Designing a minibinder for a phage repressor

The target is a phage repressor from Gammaproteobacteria, possibly just one domain of it.

Target sequence: MYRVEVLDVSASAGTGHIQGSDVIDVIHAIEYNSDQALTLFGGRTSSGVKVINVRGDSMASTIEAGDLIFVDVNVNEFDGDGIYVFGFDGKVYVKRLQMIPDQLLVISDNPKYREWNITKENEHRFYVYGKVLISQSQSFKRHG

Starting binder: SSKDKPRVILKMSPKKYEKLKPYLKKYKPERDKNGYIVITFEGTSKELSRLVRPIQKKGKLEI

Predicted starting complex, target first:
Amino acid sequence: MYRVEVLDVSASAGTGHIQGSDVIDVIHAIEYNSDQALTLFGGRTSSGVKVINVRGDSMASTIEAGDLIFVDVNVNEFDGDGIYVFGFDGKVYVKRLQMIPDQLLVISDNPKYREWNITKENEHRFYVYGKVLISQSQSFKRHG
Amino acid sequence: SSKDKPRVILKMSPKKYEKLKPYLKKYKPERDKNGYIVITFEGTSKELSRLVRPIQKKGKLEI
Repeated sequence: MYRVEVLDVSASAGTGHIQGSDVIDVIHAIEYNSDQALTLFGGRTSSGVKVINVRGDSMASTIEAGDLIFVDVNVNEFDGDGIYVFGFDGKVYVKRLQMIPDQLLVISDNPKYREWNITKENEHRFYVYGKVLISQSQSFKRHG
Repeated sequence: SSKDKPRVILKMSPKKYEKLKPYLKKYKPERDKNGYIVITFEGTSKELSRLVRPIQKKGKLEI
């Protein structure tokens, strides 16, 4: 049995282990059989994969509100272009990161949202929780 | 096999359970040793997605 637990993003706040203060997020864990886990997570250990609910629409239509995302938490820094879960000034984001000369672009796939950037001036406010592997709605979507 | 469903574990405070109860009626809640309400079910991605969407109506994370 392969157990994926919820990503604990409250560590920076020091208040608890689950974002129970968020009204809606009640998923604690999802357990898969070995064949399902191999297909979804490519032989990664279960401790290296976490799950969270997506609440906003900034990554629509790539990731929709209400989707689950599965995160490789062994990725603790930028590790190539892709979708990441990261902290900035104590808030948690799910965005596309793209490296260009001298900056890391923070891109919302929903064009209603403005891109911004991480530079040497603000990188101390930036913390990577992990890199998004797949999202789940009515079907899986591969992102890494 | 393609018919094997993942097992989903929900965990919530009793207060949150009462708030979400209309969406969780068909599931049998259990209490853990710390007083949390735990619900376990086997569900496809489609079934899980339908359950999660009604629960999430009130708030948005920064994404």

Every structure and verdict here is a model's prediction, not a laboratory measurement.

1. What does V52→M/Q56→T do in the second helix of the starting binder, our first parent? Result: predicted affinity rises, and this mutant becomes the parent. V52 rested against the target's I27, while the longer methionine also reaches V26 and N53. Q56 made a hydrogen bond to the backbone of target G66, whereas threonine packs against I24, N53 and G66. Broader packing probably helps, though the credit cannot be divided between the swaps.

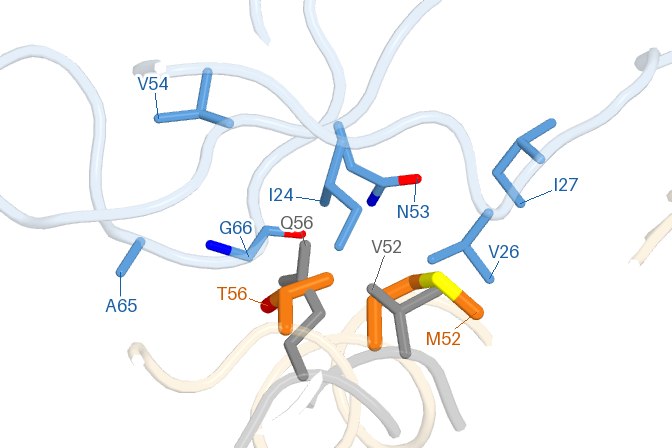
V52→M/Q56→T near target I24, V26, I27, N53 and G66, with old side chains gray, new ones orange and target residues blue. Throughout, dashed lines are the polar contacts of just the one model drawn; the text counts only contacts that most of the models share.

2. How does S49→G/R53→K/G59→Y, in the same helix, compare? Result: it is predicted to be harmless but no better, so the parent stays. Glycine gives up most of S49's contact with target S137 and Q138, and lysine loses R53's faint touch on target E64, A65 and G66. Tyrosine meets target I24 and V26, which G59 did not reach. Gains and losses may cancel.

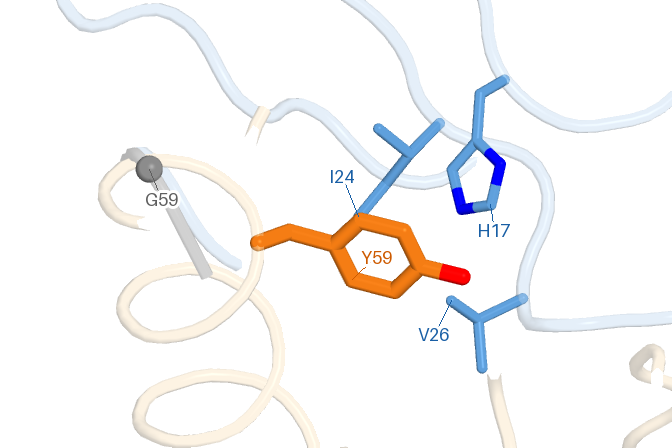
G59→Y near target H17, I24 and V26, with the old binder laid onto the new pose.

3. What happens with M52→N alone? Result: the swap is expected to hurt and is dropped. The shorter, polar asparagine trades target V26, I27 and N53 for G66. The binder shifts, and its L48 leaves target L68. This largely greasy patch seems to prefer a hydrophobic side chain.

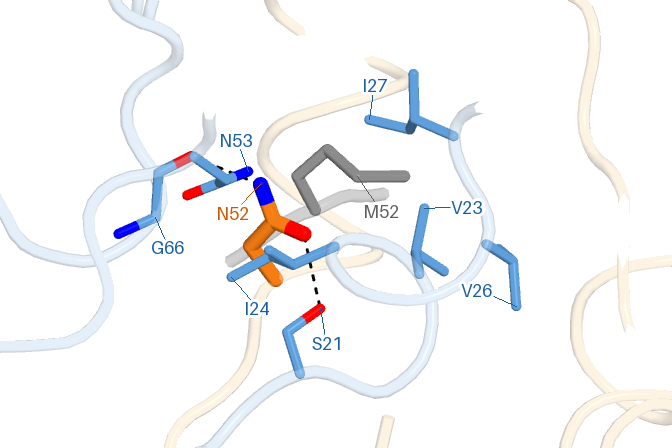
M52→N near target V26, I27, N53 and G66.

4. What about P6→R/I9→S, in the binder's opening loop and first strand? Result: the mutant is far less likely to bind, by the model, and is discarded. Arginine lies against target Y32, as proline did. Serine keeps the backbone hydrogen bonds to target H28 and A29 but loses isoleucine's packing on those residues and E31, and the binder moves. Strand pairing may need side-chain support, although either swap could be responsible.

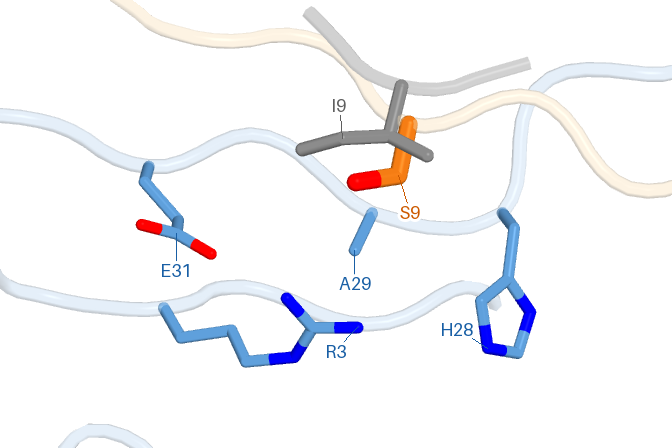
I9→S beside target R3, H28, A29 and E31.

5. How does the second helix respond to K46→L/S49→G? Result: predicted affinity falls, and the parent stands. Leucine contacts target F140 instead of lysine's partner, Q138. Glycine hydrogen-bonds to Q138 through the backbone but lacks serine's packing on target S137 and Q138. That loss may matter, though mutant 2 carried the same glycine at no net cost.

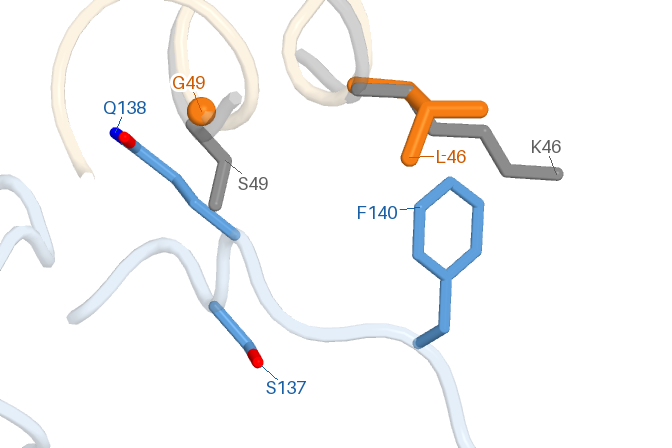
K46→L/S49→G beside target S137, Q138 and F140.

6. What follows from P6→I in the opening loop? Result: it is predicted to be harmful and is not kept. Isoleucine adds target I30 to proline's contact with Y32, but the binder repositions. Its I9, S45 and L48 lose their packing on target E31, Q136 and L68, respectively. Proline's rigid ring may hold the loop in a shape that suits the wider interface.

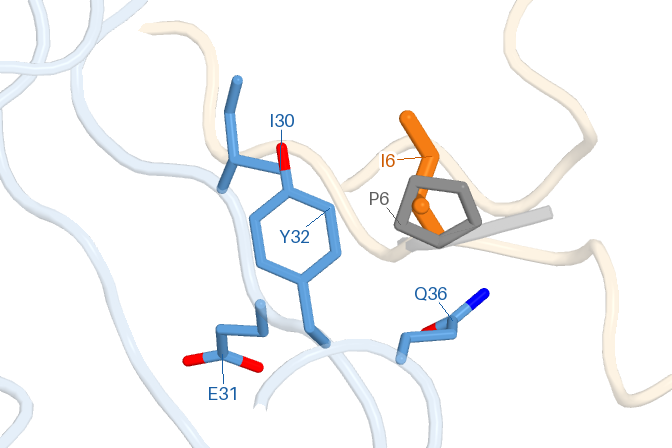
P6→I near target I30, E31, Y32 and Q36.

7. How does K3→Q/T56→G, in the opening loop and second helix, fare? Result: it is predicted to diminish binding, so the parent remains. Q3 gains a backbone hydrogen bond to target N33, where K3 had no lasting partner. Glycine forfeits T56's packing on target I24, N53 and G66, and the binder settles differently. Glycine also tends to loosen helices, making it the likelier culprit.

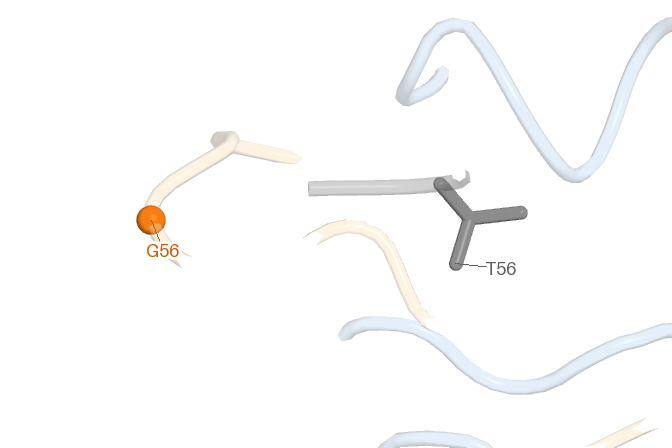
T56→G, with the old binder laid onto the new pose and no target residue close enough to draw.

8. What does L48→A do in the second helix? Result: predicted affinity falls sharply, and the swap is rejected. Leucine nestled against target I27 and L68, but alanine holds on to neither, and the binder's M52 also loses I27. This single change suggests that hydrophobic bulk at position 48 anchors the helix.

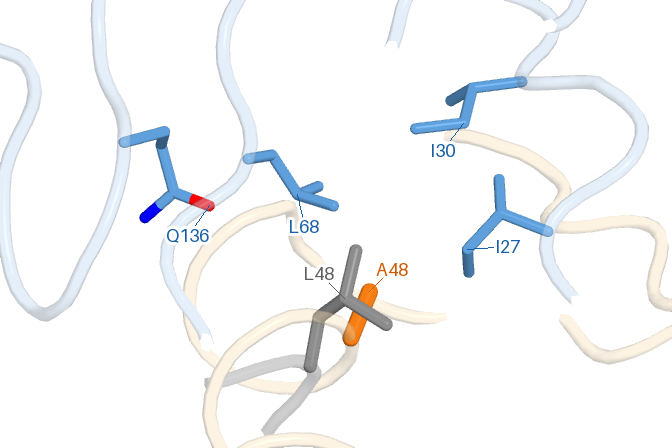
L48→A near target I27, I30, L68 and Q136.

9. And R7→Y, in the first strand? Result: it is expected to hurt badly, and the parent is retained. Both residues pair with the backbone of target E31, but only the positively charged arginine forms a salt bridge with its side chain. Tyrosine leans on target M1 instead, apparently a poor substitute for the charge pair.

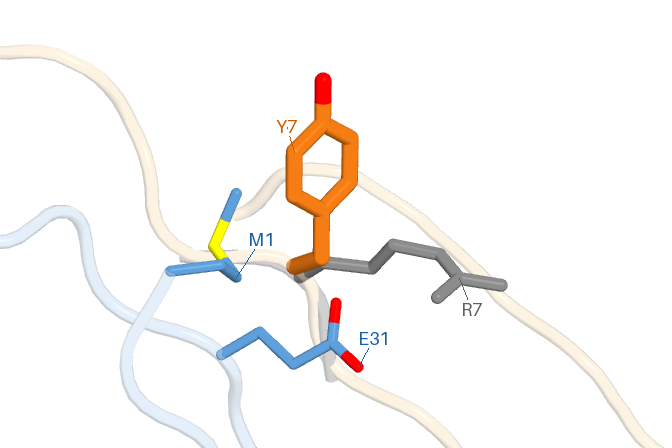
R7→Y beside target M1 and E31.

10. What comes of K3→N/M52→Q? Result: the mutant is less likely to bind, by the model, and is set aside. Neither residue at position 3 holds a contact. Glutamine abandons methionine's partners, target V26, I27 and N53, for L68, which the binder's L48 loses as the pose changes. Glutamine is about as long as methionine, so, read alongside mutant 3, polarity looks like the problem.

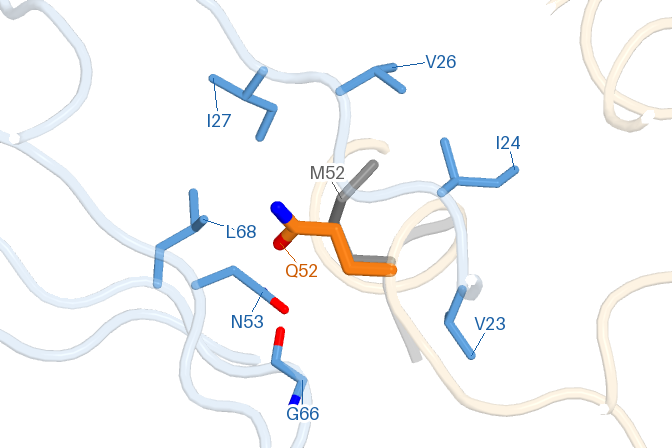
M52→Q near target V26, I27, N53 and L68.

11. How does K16→Y, in the binder's first helix, turn out? Result: predicted affinity holds about level, and the parent is unchanged. Lysine's salt bridge with target D25 gives way to tyrosine packing on target T15. The bridge seems more replaceable than that of the binder's R7.

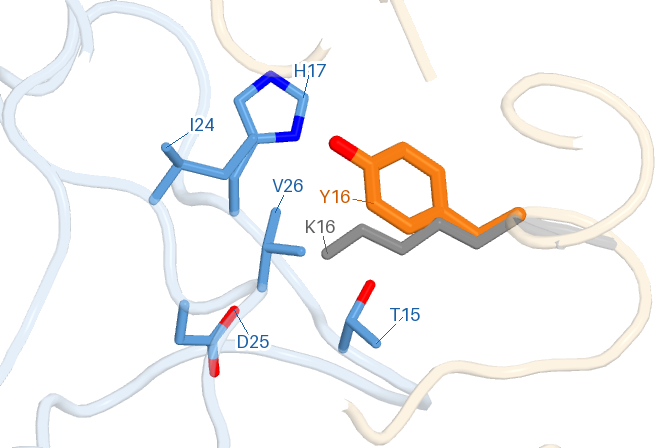
K16→Y near target T15, H17 and D25.

12. What is the effect of D4→Y/P6→T in the opening loop? Result: the pair is predicted to be harmful and goes no further. Tyrosine lies against target Q36, which aspartate only grazed, and threonine keeps proline's contact with target Y32. These contacts do not explain the decline, but the binder shifts, as it did in the earlier mutants lacking P6.

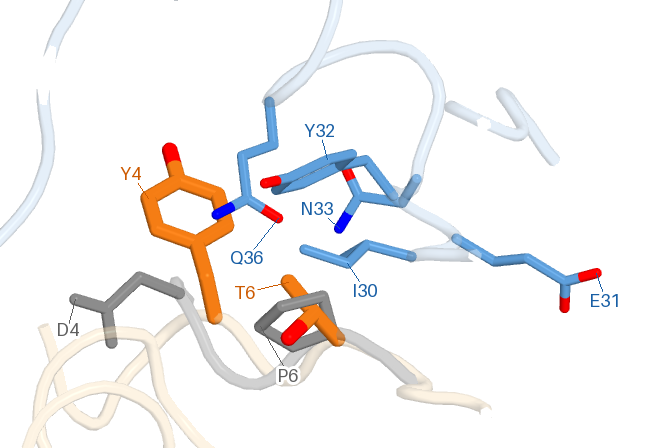
D4→Y/P6→T near target I30, Y32, N33 and Q36.

13. Where does R53→K/G59→Y/K60→N take the second helix? Result: it is predicted to boost binding and becomes the parent. Where R53 only brushed the surface, lysine forms a salt bridge with target D67 and a hydrogen bond to the backbone of target A65. Positions 59 and 60 had no lasting partners; now Y59 packs on target I24, and N60 hydrogen-bonds to the backbone and side chain of target R55. Mutant 2 shared the first two swaps without a gain, so adding N60, keeping S49, or both may make the difference.

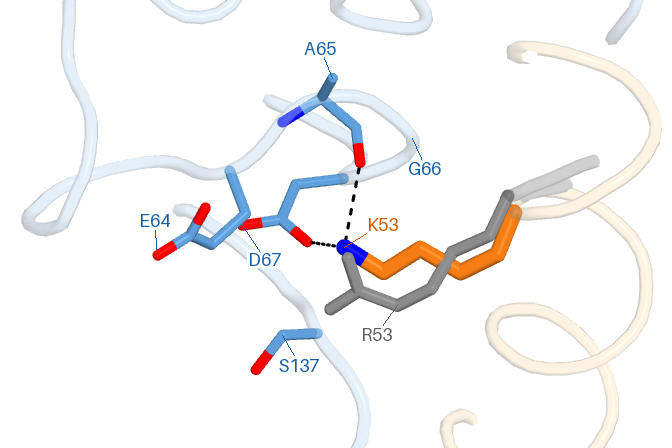
R53→K beside target E64, A65, G66 and D67.

14. What does K19→I do in the first helix? Result: it is expected to help, and it is carried forward. Neither residue makes a steady contact with the target. Elsewhere, the binder's Y59 gains a hydrogen bond to target D25, while its L48 and M52 lose target I27 and its I63 loses target R55. The contacts offer no clear explanation, and the effect may be indirect.

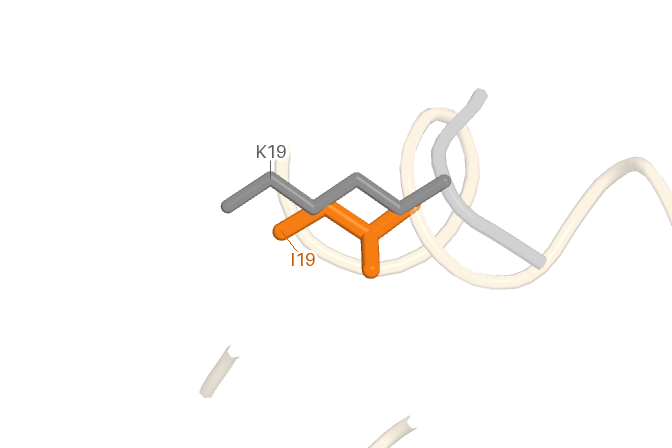
K19→I, with no target residue close enough to draw.

15. How does I9→M/L10→Y/M52→T, spanning the first strand and second helix, compare? Result: predicted affinity falls steeply, so the parent stays. M9 keeps target H28 and A29 but misses E31, and Y10 retains leucine's contacts with target V26 and I27. T52 lets go of V26 and only skims I27. The binder shifts, and its K16 and S45 lose their bonds to target D25 and Q138. No swap can be singled out, though a polar residue at 52 echoes mutants 3 and 10.

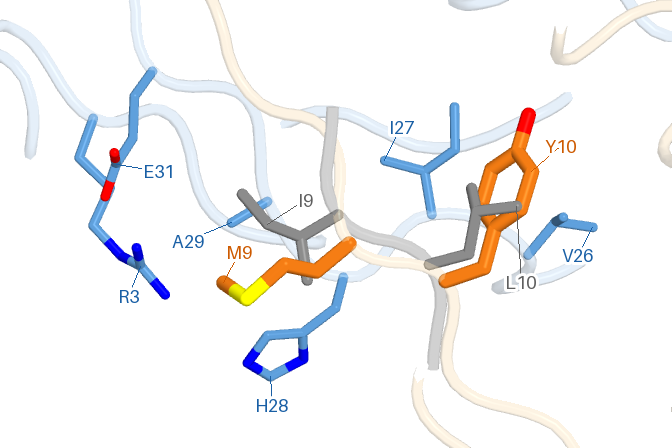
I9→M/L10→Y along target V26, I27, H28, A29 and E31.

16. What about M12→S/S45→T/L48→N, in the same strand and helix? Result: it is predicted to diminish binding greatly and is not adopted. S12 loses methionine's light touch on target V26. T45 packs on target Q136, Q138 and S139, but lacks serine's contact with F140 and hydrogen bond to the Q138 backbone. N48 leaves target L68, and the binder's K11 loses its backbone pairing with target V26. Given mutant 8, removing L48 is a likely contributor.

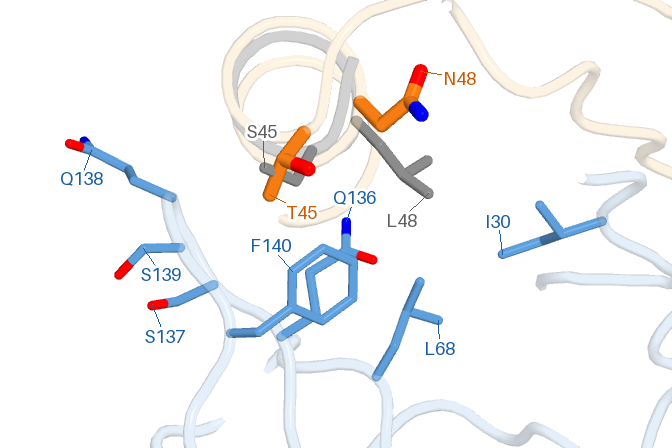
S45→T/L48→N near target L68, Q136, Q138, S139 and F140.

The best design overall is mutant 14, which carries K19→I/V52→M/R53→K/Q56→T/G59→Y/K60→N. The model is confident in its interface and finds it far more likely to bind than the starting design.

Final binder: SSKDKPRVILKMSPKKYEILKPYLKKYKPERDKNGYIVITFEGTSKELSRLMKPITKKYNLEI

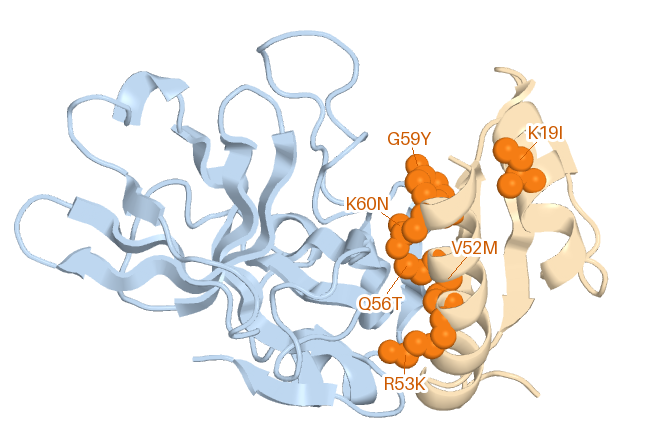
The final complex, with the target pale blue, the binder pale orange and side chains that differ from the start as orange spheres.

The predictions favor a binder that pairs a strand with the target's backbone at V26, H28, A29 and E31. On that strand, they favor a positive side chain at binder position 7, facing target E31, and probably a branched hydrophobic one such as isoleucine at 9. Proline at 6 appears to steady the approach.

On the binder's second helix, they favor leucine at 48 against target L68 and methionine at 52 against target V26, with T56 and Y59 covering target I24. Polar partners complete this face: binder K53 for target D67, N60 for target R55, and S45 and S49 near target Q138, though none was tested alone. Away from the interface, isoleucine is preferred to lysine at binder position 19, for unclear reasons.

The changes to avoid, by these predictions, are shrinking L48, placing a polar residue at 52, removing the charge at 7 and replacing P6. New local contacts are not enough if they come at the cost of these anchors.